The target is a DUF1840 domain-containing protein from Pseudomonadota. Its binding site spans helices, strands and a loop, and the binder is an antibody Fv with heavy (HC) and light (LC) chains.

Target sequence: MVTQFSCSSSSTFIVTKDLAPIIFKTIEKEALSEGIILNHEFDASLSALKKIAELDIQTDGNIPLSVRFYPLIQMINVAKSSNDKFILWKSLR

Starting design: VH: EVKLQQSGAELVKPGASVKLSCTASGFTITDSIIHWVKQRPGQGLEWIGRIYARKGDTKYDPKFQGKATITVDMYSNIAYLRLTSLTSEDTAVYYCGRLLFVSGSDLWGAGTTVTVSS VL: DIELTQSPSSVPVTLGESVSISCRSSTSLSFGNSGSALYWFLQRPGQSPQLLIYYNSDRASGVSDRFSGSGSGTDFTLRISRVEAGDFGVYYCLQALQNPNTFGSGTKLEIK

Folding the sequences together gives this model.
């Protein structure tokens, strides 16, 4: 089971089942099958993701979170600059 | 002001050991990743390793395994690089750096010159 | 270990000209949309290294827009437009995809 993130200003991307819980804990969201990151939450989410990503925590096959968090960090940055209202996520079967 | 202050030049004999220091000011070293980099005279940069001291987590380039040991003293806010069994190949400038790969920010010490001479 | 090969090893440049420096990786460094775990540093004579480019295409704070990174996968290029006196030194690429991190062999930019 994987999780898809989408936003009007960015291409969608998916994360694996080992990464999704780490993301949800980091951005302080419940691990629901779907949800949103609201525009007013972008700065806090971005700060939390960057802080954790800098710590060189290895996941899956020696790949650090700085690499694995980058697509979401970039999606939030683009959404901020484009003044998008939210980012969606949804679990895929 | 954030900075990394490195210890002064070292002149040492072959076979000896040396311990280089890198003192952090303006931030807590145990909440950061500190990298060590070697540069022999006229040569390029070589990554030695890095430490995340909060978890005691070190990583080394395999060619420095057994040569280099990276530690941190949390009370003094100092990172250390210990080099053992020194040879002429260890004559180099050694840099410490806080490299923030996600934020795109770097902070370097000025380097410590180690000269291994008989 | 991931090997980075830089070319050329040295390039003489006249002030005001543009130059490109190559970095080739033994393993793909790409991820996400156009992201790569590839970093560029400049080391001026007698100085510590200075980060110029992170994630291949993003400029570090205070770095002139005359510097741009491009490429993907295993092939990366740093372009320096309108070379100024402060641009001379040795350029290194670095990969941070995995430990051990590795530097490229370096490219020396010299006054022609």
């Amino acid at each position: 089971m994987v999780t898809q993130f989408s936003c009007s200003s960015s291409s969608t991307f998916i994360v694996t089942k080992d990464l999704a819980p780490i993301i949800f804990k980091t951005i302080e969201k419940e691990a629901l099958s779907e949800g949103i990151i609201l525009n007013h939450e972008f700065d806090a989410s971005l700060s939390a993701l960057k802080k954790i990503a800098e710590l060189d925590i290895q996941t899956d096959g020696n790949i650090p979170l700085s690499v694995r968090f980058y697509p979401l960090i970039q999606m939030i940055n683009v959404a901020k600059s484009s003044n998008d209202k939210f980012i969606l996520w949804k679990s895929l079967r | 002001e954030v900075k990394l202050q490195q210890s002064g030049a070292e002149l040492v004999k072959p076979g000896a050991s040396v311990k280089l220091s890198c003192t952090a000011s303006g931030f807590t070293i145990t909440d950061s990743i500190i990298h060590w980099v070697k540069q022999r005279p006229g040569q390029g940069l070589e990554w030695i390793g890095r430490i995340y001291a909060r978890k005691g987590d070190t990583k080394y380039d395999p060619k420095f395994q057994g040569k280099a040991t990276i530690t941190v003293d949390m009370y003094s806010n100092i990172a250390y690089l210990r080099l053992t069994s020194l040879t002429s190949e260890d004559t180099a400038v050694y840099y410490c750096g806080r490299l923030l790969f996600v934020s795109g920010s770097d902070l370097w010490g000025a380097g410590t010159t180690v000269t291994v001479s008989s | 270990d991931i090997e980075l090969t830089q070319s050329p090893s040295s390039v003489p440049v006249t002030l005001g000209e543009s130059v490109s420096i190559s970095c080739r990786s033994s393993t793909s460094l790409s991820f996400g949309n156009s992201g790569s775990a590839l970093y560029w540093f400049l080391q001026r004579p007698g100085q510590s290294p200075q980060l110029l480019i992170y994630y291949n295409s993003d400029r570090a704070s205070g770095v002139s827009d005359r510097f741009s990174g491009s490429g993907s996968g295993t092939d990366f290029t740093l372009r320096i437009s309108r070379v100024e006196a402060g641009d001379f030194g040795v350029y290194y690429c670095l990969q941070a995809l995995q430990n051990p991190n590795t530097f490229g062999s370096g490219t020396k930019l010299e006054i022609k």

All structures and binding outcomes here are computed, with no measurements behind them. Numbering is sequential along each chain, not by an antibody scheme, and residues without HC or LC belong to the target.

Initially, CDR-H3 hydrogen-bonds to E54, HC I33 and HC Y52 rest on L55, and HC R50 forms a salt bridge with D56. The LC covers V67 and Y70. Each variant is compared with the baseline, the best design so far.

## Variant 1

With HC R50Q, HC Y52P, HC F101Y and LC F31H, the predicted hold on the target loosens. No reliable pose emerges, but glutamine cannot keep the salt bridge to D56, and proline removes the ring lying on L55. Histidine is also a more polar partner for V67 and Y70.

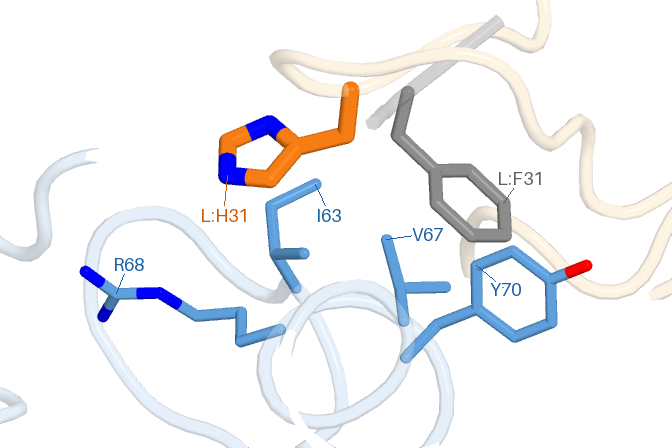
LC F31H, overlaid on the baseline pose, with the old side chain gray, the new one orange and target I63, V67, R68 and Y70 blue. Each close-up shows one of several predicted models, with close polar atoms joined by dashes; the text goes by what most predictions agree on, which may be fewer bonds.

## Variant 2

For binding, HC L99P, HC L100I, LC F31D and LC N33D are predicted to be harmful. The new contacts are uncertain. LC F31D puts a charge where a ring met V67 and Y70, and proline may distort CDR-H3 beside E54.

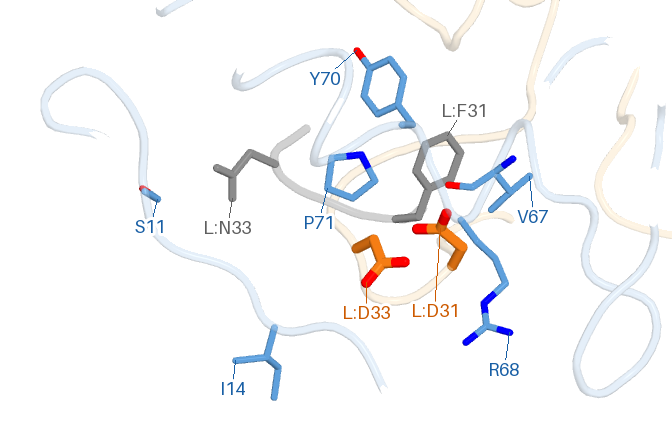
LC F31D and LC N33D on the baseline pose, near S11, V67 and Y70.

## Variant 3

All told, the HC L100K and LC N56I variant is predicted to bind more strongly, and becomes the baseline. Lysine lies against E54 as leucine did, and its positive charge may suit that acid. LC position 56 makes no lasting contact either way.

The pose shifts, bringing HC I33, HC R50 and HC Y52 onto I57. HC R50 loses its salt bridge to D56, and HC S103 its side-chain hydrogen bond to E54. Neither change can be credited alone.

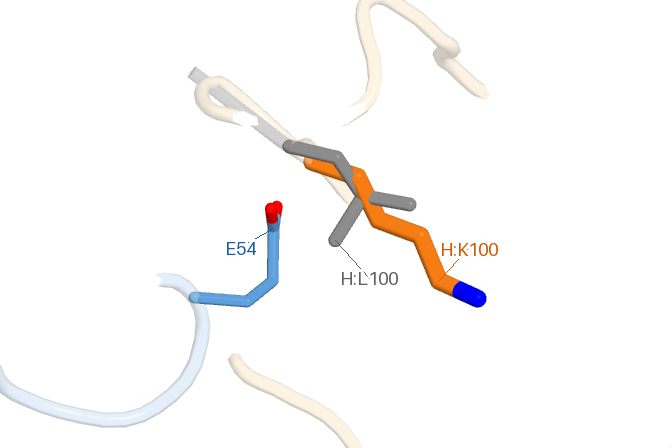
HC L100K beside E54.

## Variant 4

Taken together, HC Y52R, HC K59R, HC V102A and LC G35Y are a large predicted loss for binding. The pose is unresolved. Alanine probably underfills the space HC V102 occupied among K50, A53, E54 and S66, while arginine brings charge to the nonpolar L55 and I57.

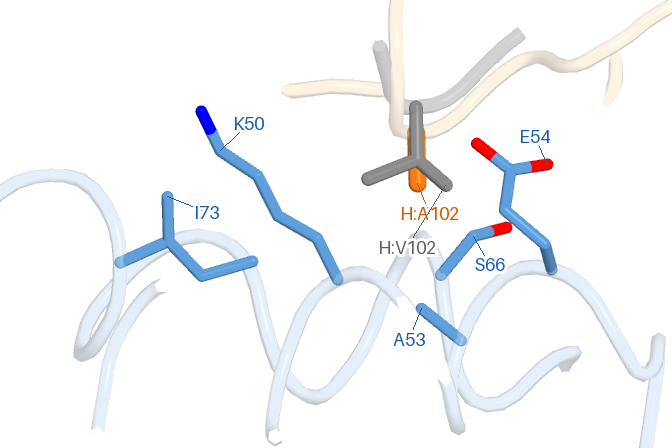
HC V102A among K50, A53, E54, S66 and I73.

## Variant 5

If the binder takes on HC K100L, LC N33G, LC S34G and LC A37I, its engagement is expected to be severely impaired. No dependable structure shows why. The positive charge beside E54 disappears, and the glycines may make CDR-L1 too flexible near V67.

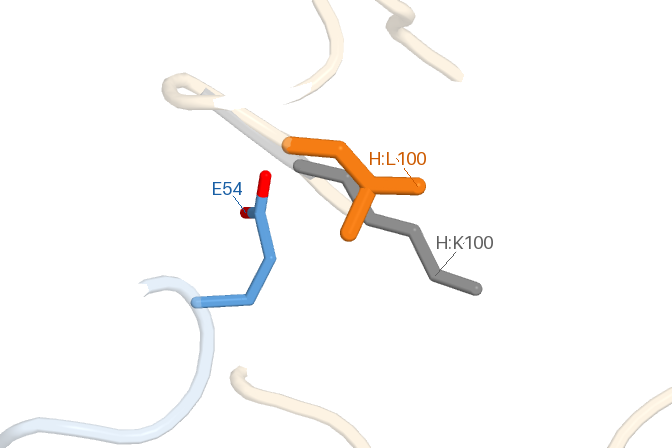
HC K100L beside E54.

## Variant 6

HC D57N, HC T58V and LC N99Q render the modelled binder stickier, and all carry forward. LC N99 only grazed D60, whereas the longer glutamine hydrogen-bonds to the Q58 backbone, a plausible source of the gain. HC position 57 stays against I57, and HC position 58 still has no stable contact.

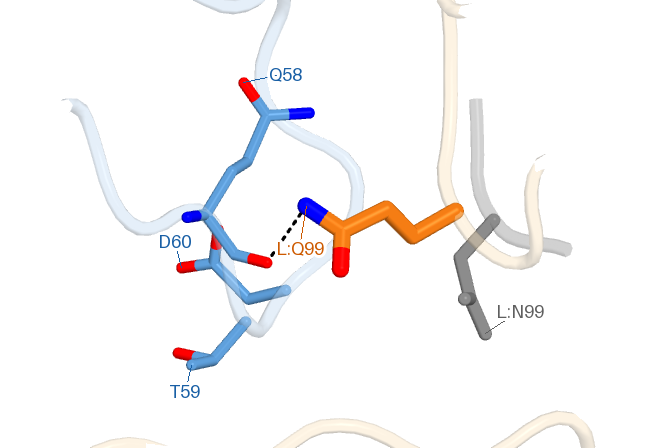
LC N99Q with Q58, T59 and D60.

## Variant 7

With HC D31L, HC L99N, HC S103Y and LC A96M, the computed hold loosens sharply. The binder cannot be placed with confidence. HC S103 made a backbone hydrogen bond to E54, and a bulky tyrosine may disturb that close approach. The other replaced residues only brushed the target.

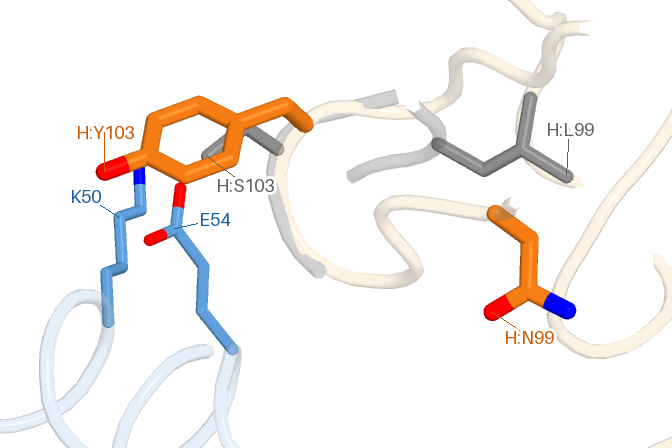
HC S103Y and HC L99N near K50 and E54.

## Variant 8

For binding, HC S103T, LC F31L, LC D58S and LC L97D are predicted to be very harmful. The new pose is uncertain, but LC F31 and LC L97 both covered I63 and V67. Burying aspartate against this hydrophobic patch is probably costly.

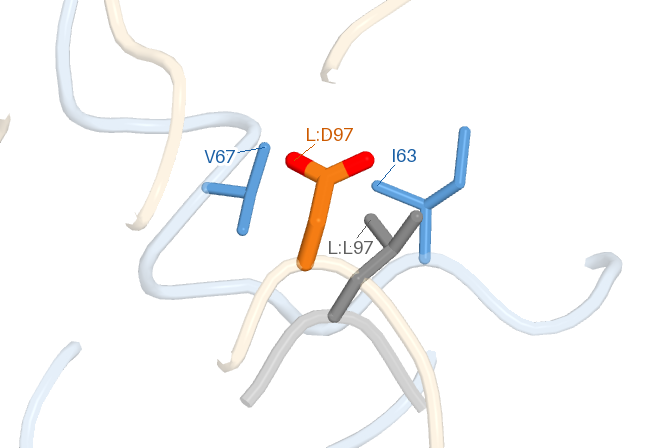
LC L97D beside I63 and V67.

## Variant 9

Overall, the HC N57S, HC K100L, LC S34G and LC G35S variant is predicted to bind more weakly. The HC positions keep their contacts with I57 and E54. V67, however, loses both its packing with LC S34 and its backbone hydrogen bond with LC G35. Glycine at LC position 35 may allow a loop shape that serine disfavors.

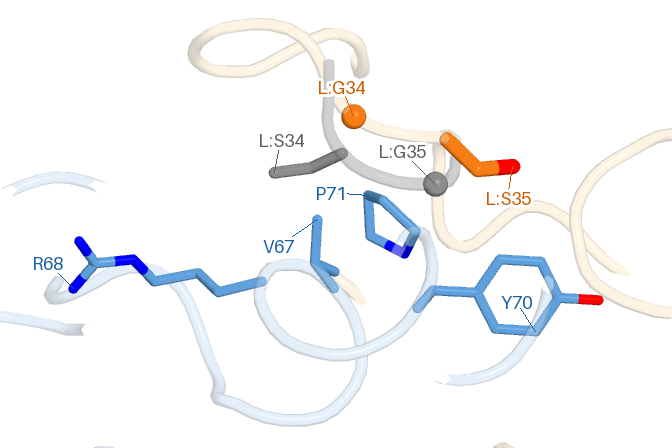
LC G35S and LC S34G near V67, R68, Y70 and P71.

## Variant 10

On balance, HC I34M, LC N33G, LC A37L and LC Q99N are a computed loss for binding. Leucine gains packing against V67, but the shorter asparagine gives up the Q58 hydrogen bond. As the pose shifts, HC Y52 leaves I57 and LC L97 leaves I63, and these losses apparently outweigh the new contact.

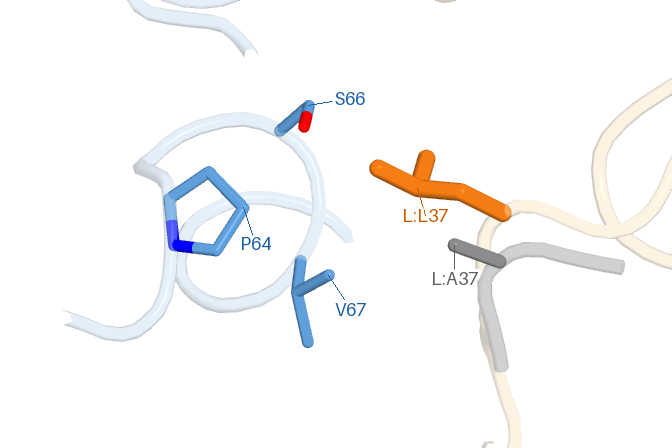
LC A37L with P64, S66 and V67.

## Variant 11

If the binder takes on HC Y52S and HC N57D, its engagement is expected to be greatly impaired. No trustworthy pose results. Serine removes the ring covering L55 and I57, and aspartate returns a charge beside I57, which together may weaken that nonpolar contact.

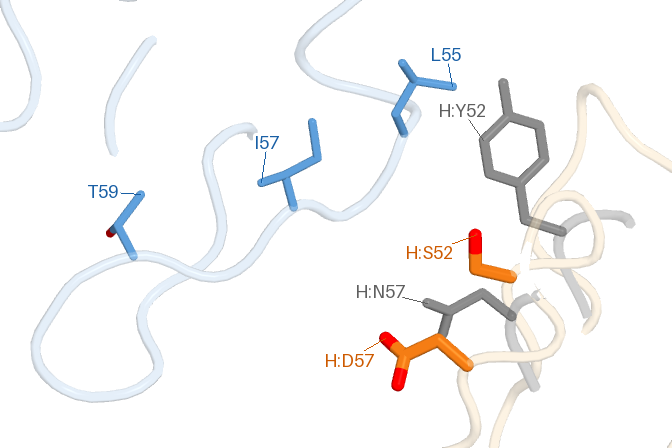
HC Y52S and HC N57D near L55, I57 and T59.

## Variant 12

HC Y52S and LC A96G leave the modelled binder less sticky. Serine meets D56 instead of L55 and I57, while glycine only skims P64 and V67. HC I33 moves from L55 to D56, HC R50 regains its salt bridge, and HC V102 reaches Y70. These gains seemingly fail to offset the losses, which include HC N57 against I57 and the backbone hydrogen bond from HC F101 to E54.

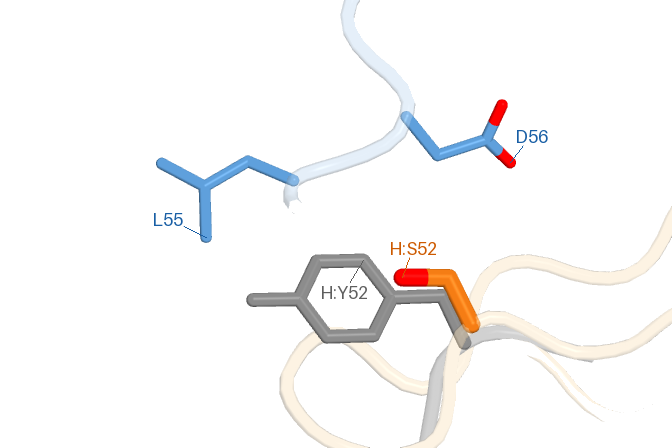
HC Y52S near L55 and D56, with the old binder overlaid on the new pose.

## Variant 13

With HC Y52S and HC S105F, the predicted hold loosens greatly. The ring on L55 and I57 is again removed. HC S105 had no persistent contact, and without a reliable pose the role of phenylalanine is unclear.

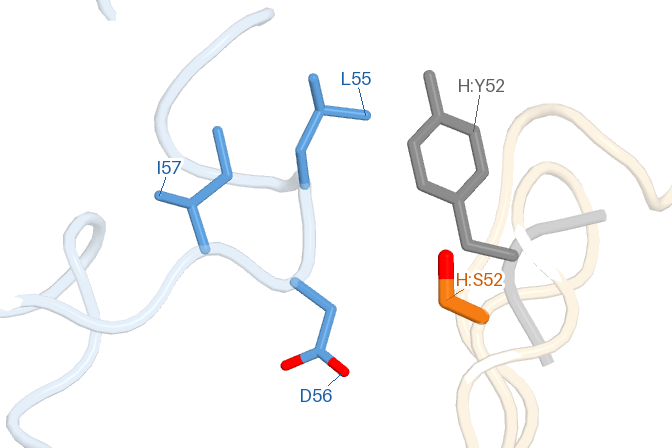
HC Y52S with L55, D56 and I57.

## Variant 14

For binding, HC Y52S, HC S105F, LC A96G and LC Q99N are predicted to be highly beneficial, and this becomes the baseline. In a shifted pose, serine sits against L55 and hydrogen-bonds to the backbone of E54 and L55, perhaps because its small size allows a closer approach. HC I33 trades L55 for E54 and D56, gaining a backbone hydrogen bond to E54 as HC F101 loses its own. HC N57 leaves I57, and LC Q99N forfeits the Q58 bond.

HC F105 and LC N99 make no steady contact and LC G96 hardly any, so contacts do not explain their contribution. Every one of these changes appears in an earlier losing variant, which suggests that the benefit depends on the combination.

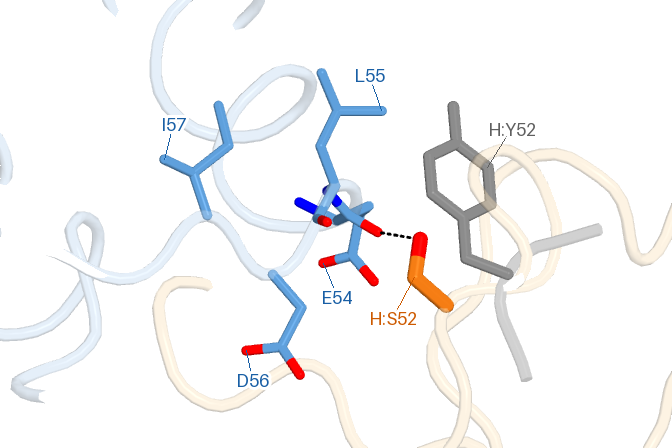
HC Y52S with E54, L55, D56 and I57.

## Variant 15

All told, the HC R50Y, HC S103N and LC L97V variant is predicted to bind far more weakly. Its pose is undetermined. Tyrosine cannot replace the baseline's salt bridge from HC R50 to D56, valine may fall short of I63, and asparagine may fit poorly against K50.

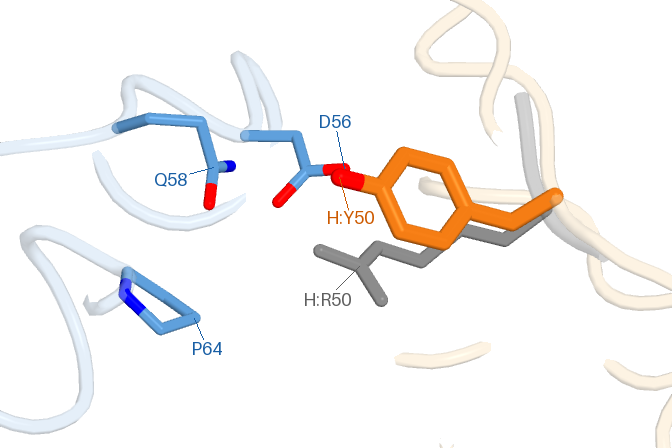
HC R50Y on the baseline pose, near D56, Q58 and P64.

## Variant 16

Taken together, HC S32A, HC I33T, HC S103A and LC D58R are a large computed loss for binding. Only the old contacts offer clues. Threonine presents less nonpolar surface than HC I33 did to E54 and D56, and arginine probably disrupts the hydrogen bonds that LC D58 made with Y70 and Q74.

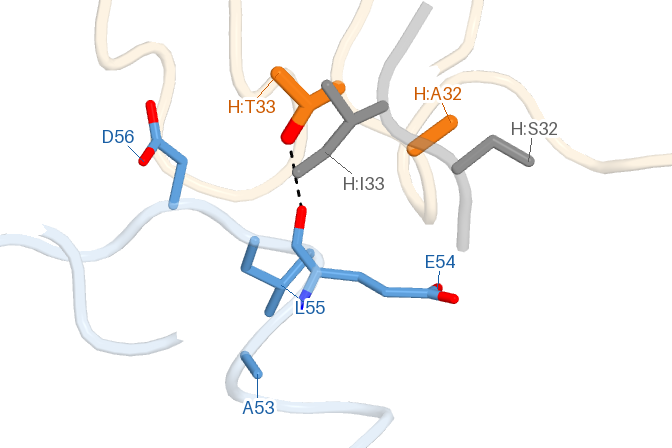
HC I33T and HC S32A near A53, E54, L55 and D56.

## The resulting design

Variant 14 is the best overall, with much stronger predicted binding than the start and a confidently modelled interface. It carries HC Y52S, HC D57N, HC T58V, HC L100K, HC S105F, LC N56I and LC A96G.

Final sequence: VH: EVKLQQSGAELVKPGASVKLSCTASGFTITDSIIHWVKQRPGQGLEWIGRISARKGNVKYDPKFQGKATITVDMYSNIAYLRLTSLTSEDTAVYYCGRLKFVSGFDLWGAGTTVTVSS VL: DIELTQSPSSVPVTLGESVSISCRSSTSLSFGNSGSALYWFLQRPGQSPQLLIYYISDRASGVSDRFSGSGSGTDFTLRISRVEAGDFGVYYCLQGLQNPNTFGSGTKLEIK

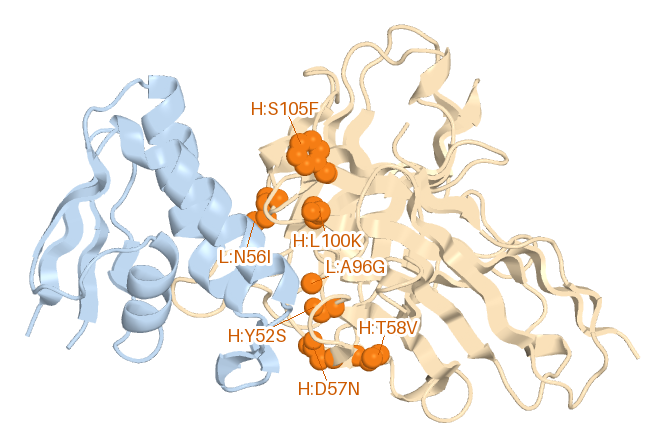
The final complex, with the target pale blue, the binder pale orange and side chains that differ from the start as orange spheres.

## What the target wants

Along E54 to D56, the predictions favor backbone hydrogen bonds and complementary charge: HC R50 paired with D56, HC K100 beside E54, and the nonpolar HC I33 against both. A small hydroxyl side chain at HC position 52 fits this stretch, but succeeds only alongside HC F105, LC G96 and LC N99 among the combinations tried.

Elsewhere they favor hydrophobic cover, with HC V102 among K50, A53, Y70 and I73, LC F31 and LC L97 on I63, and LC Y54 and LC Y55 on Y70. Small LC S34 and LC G35 sit close to V67, and acidic LC D58 hydrogen-bonds to Y70 and Q74.

Since changes always come in groups, the cautions are inferences. The predictions disfavor charge against I63 and V67, shrinking HC V102, enlarging HC S103 or LC G35, adding glycines to CDR-L1, and replacing HC R50 or LC D58.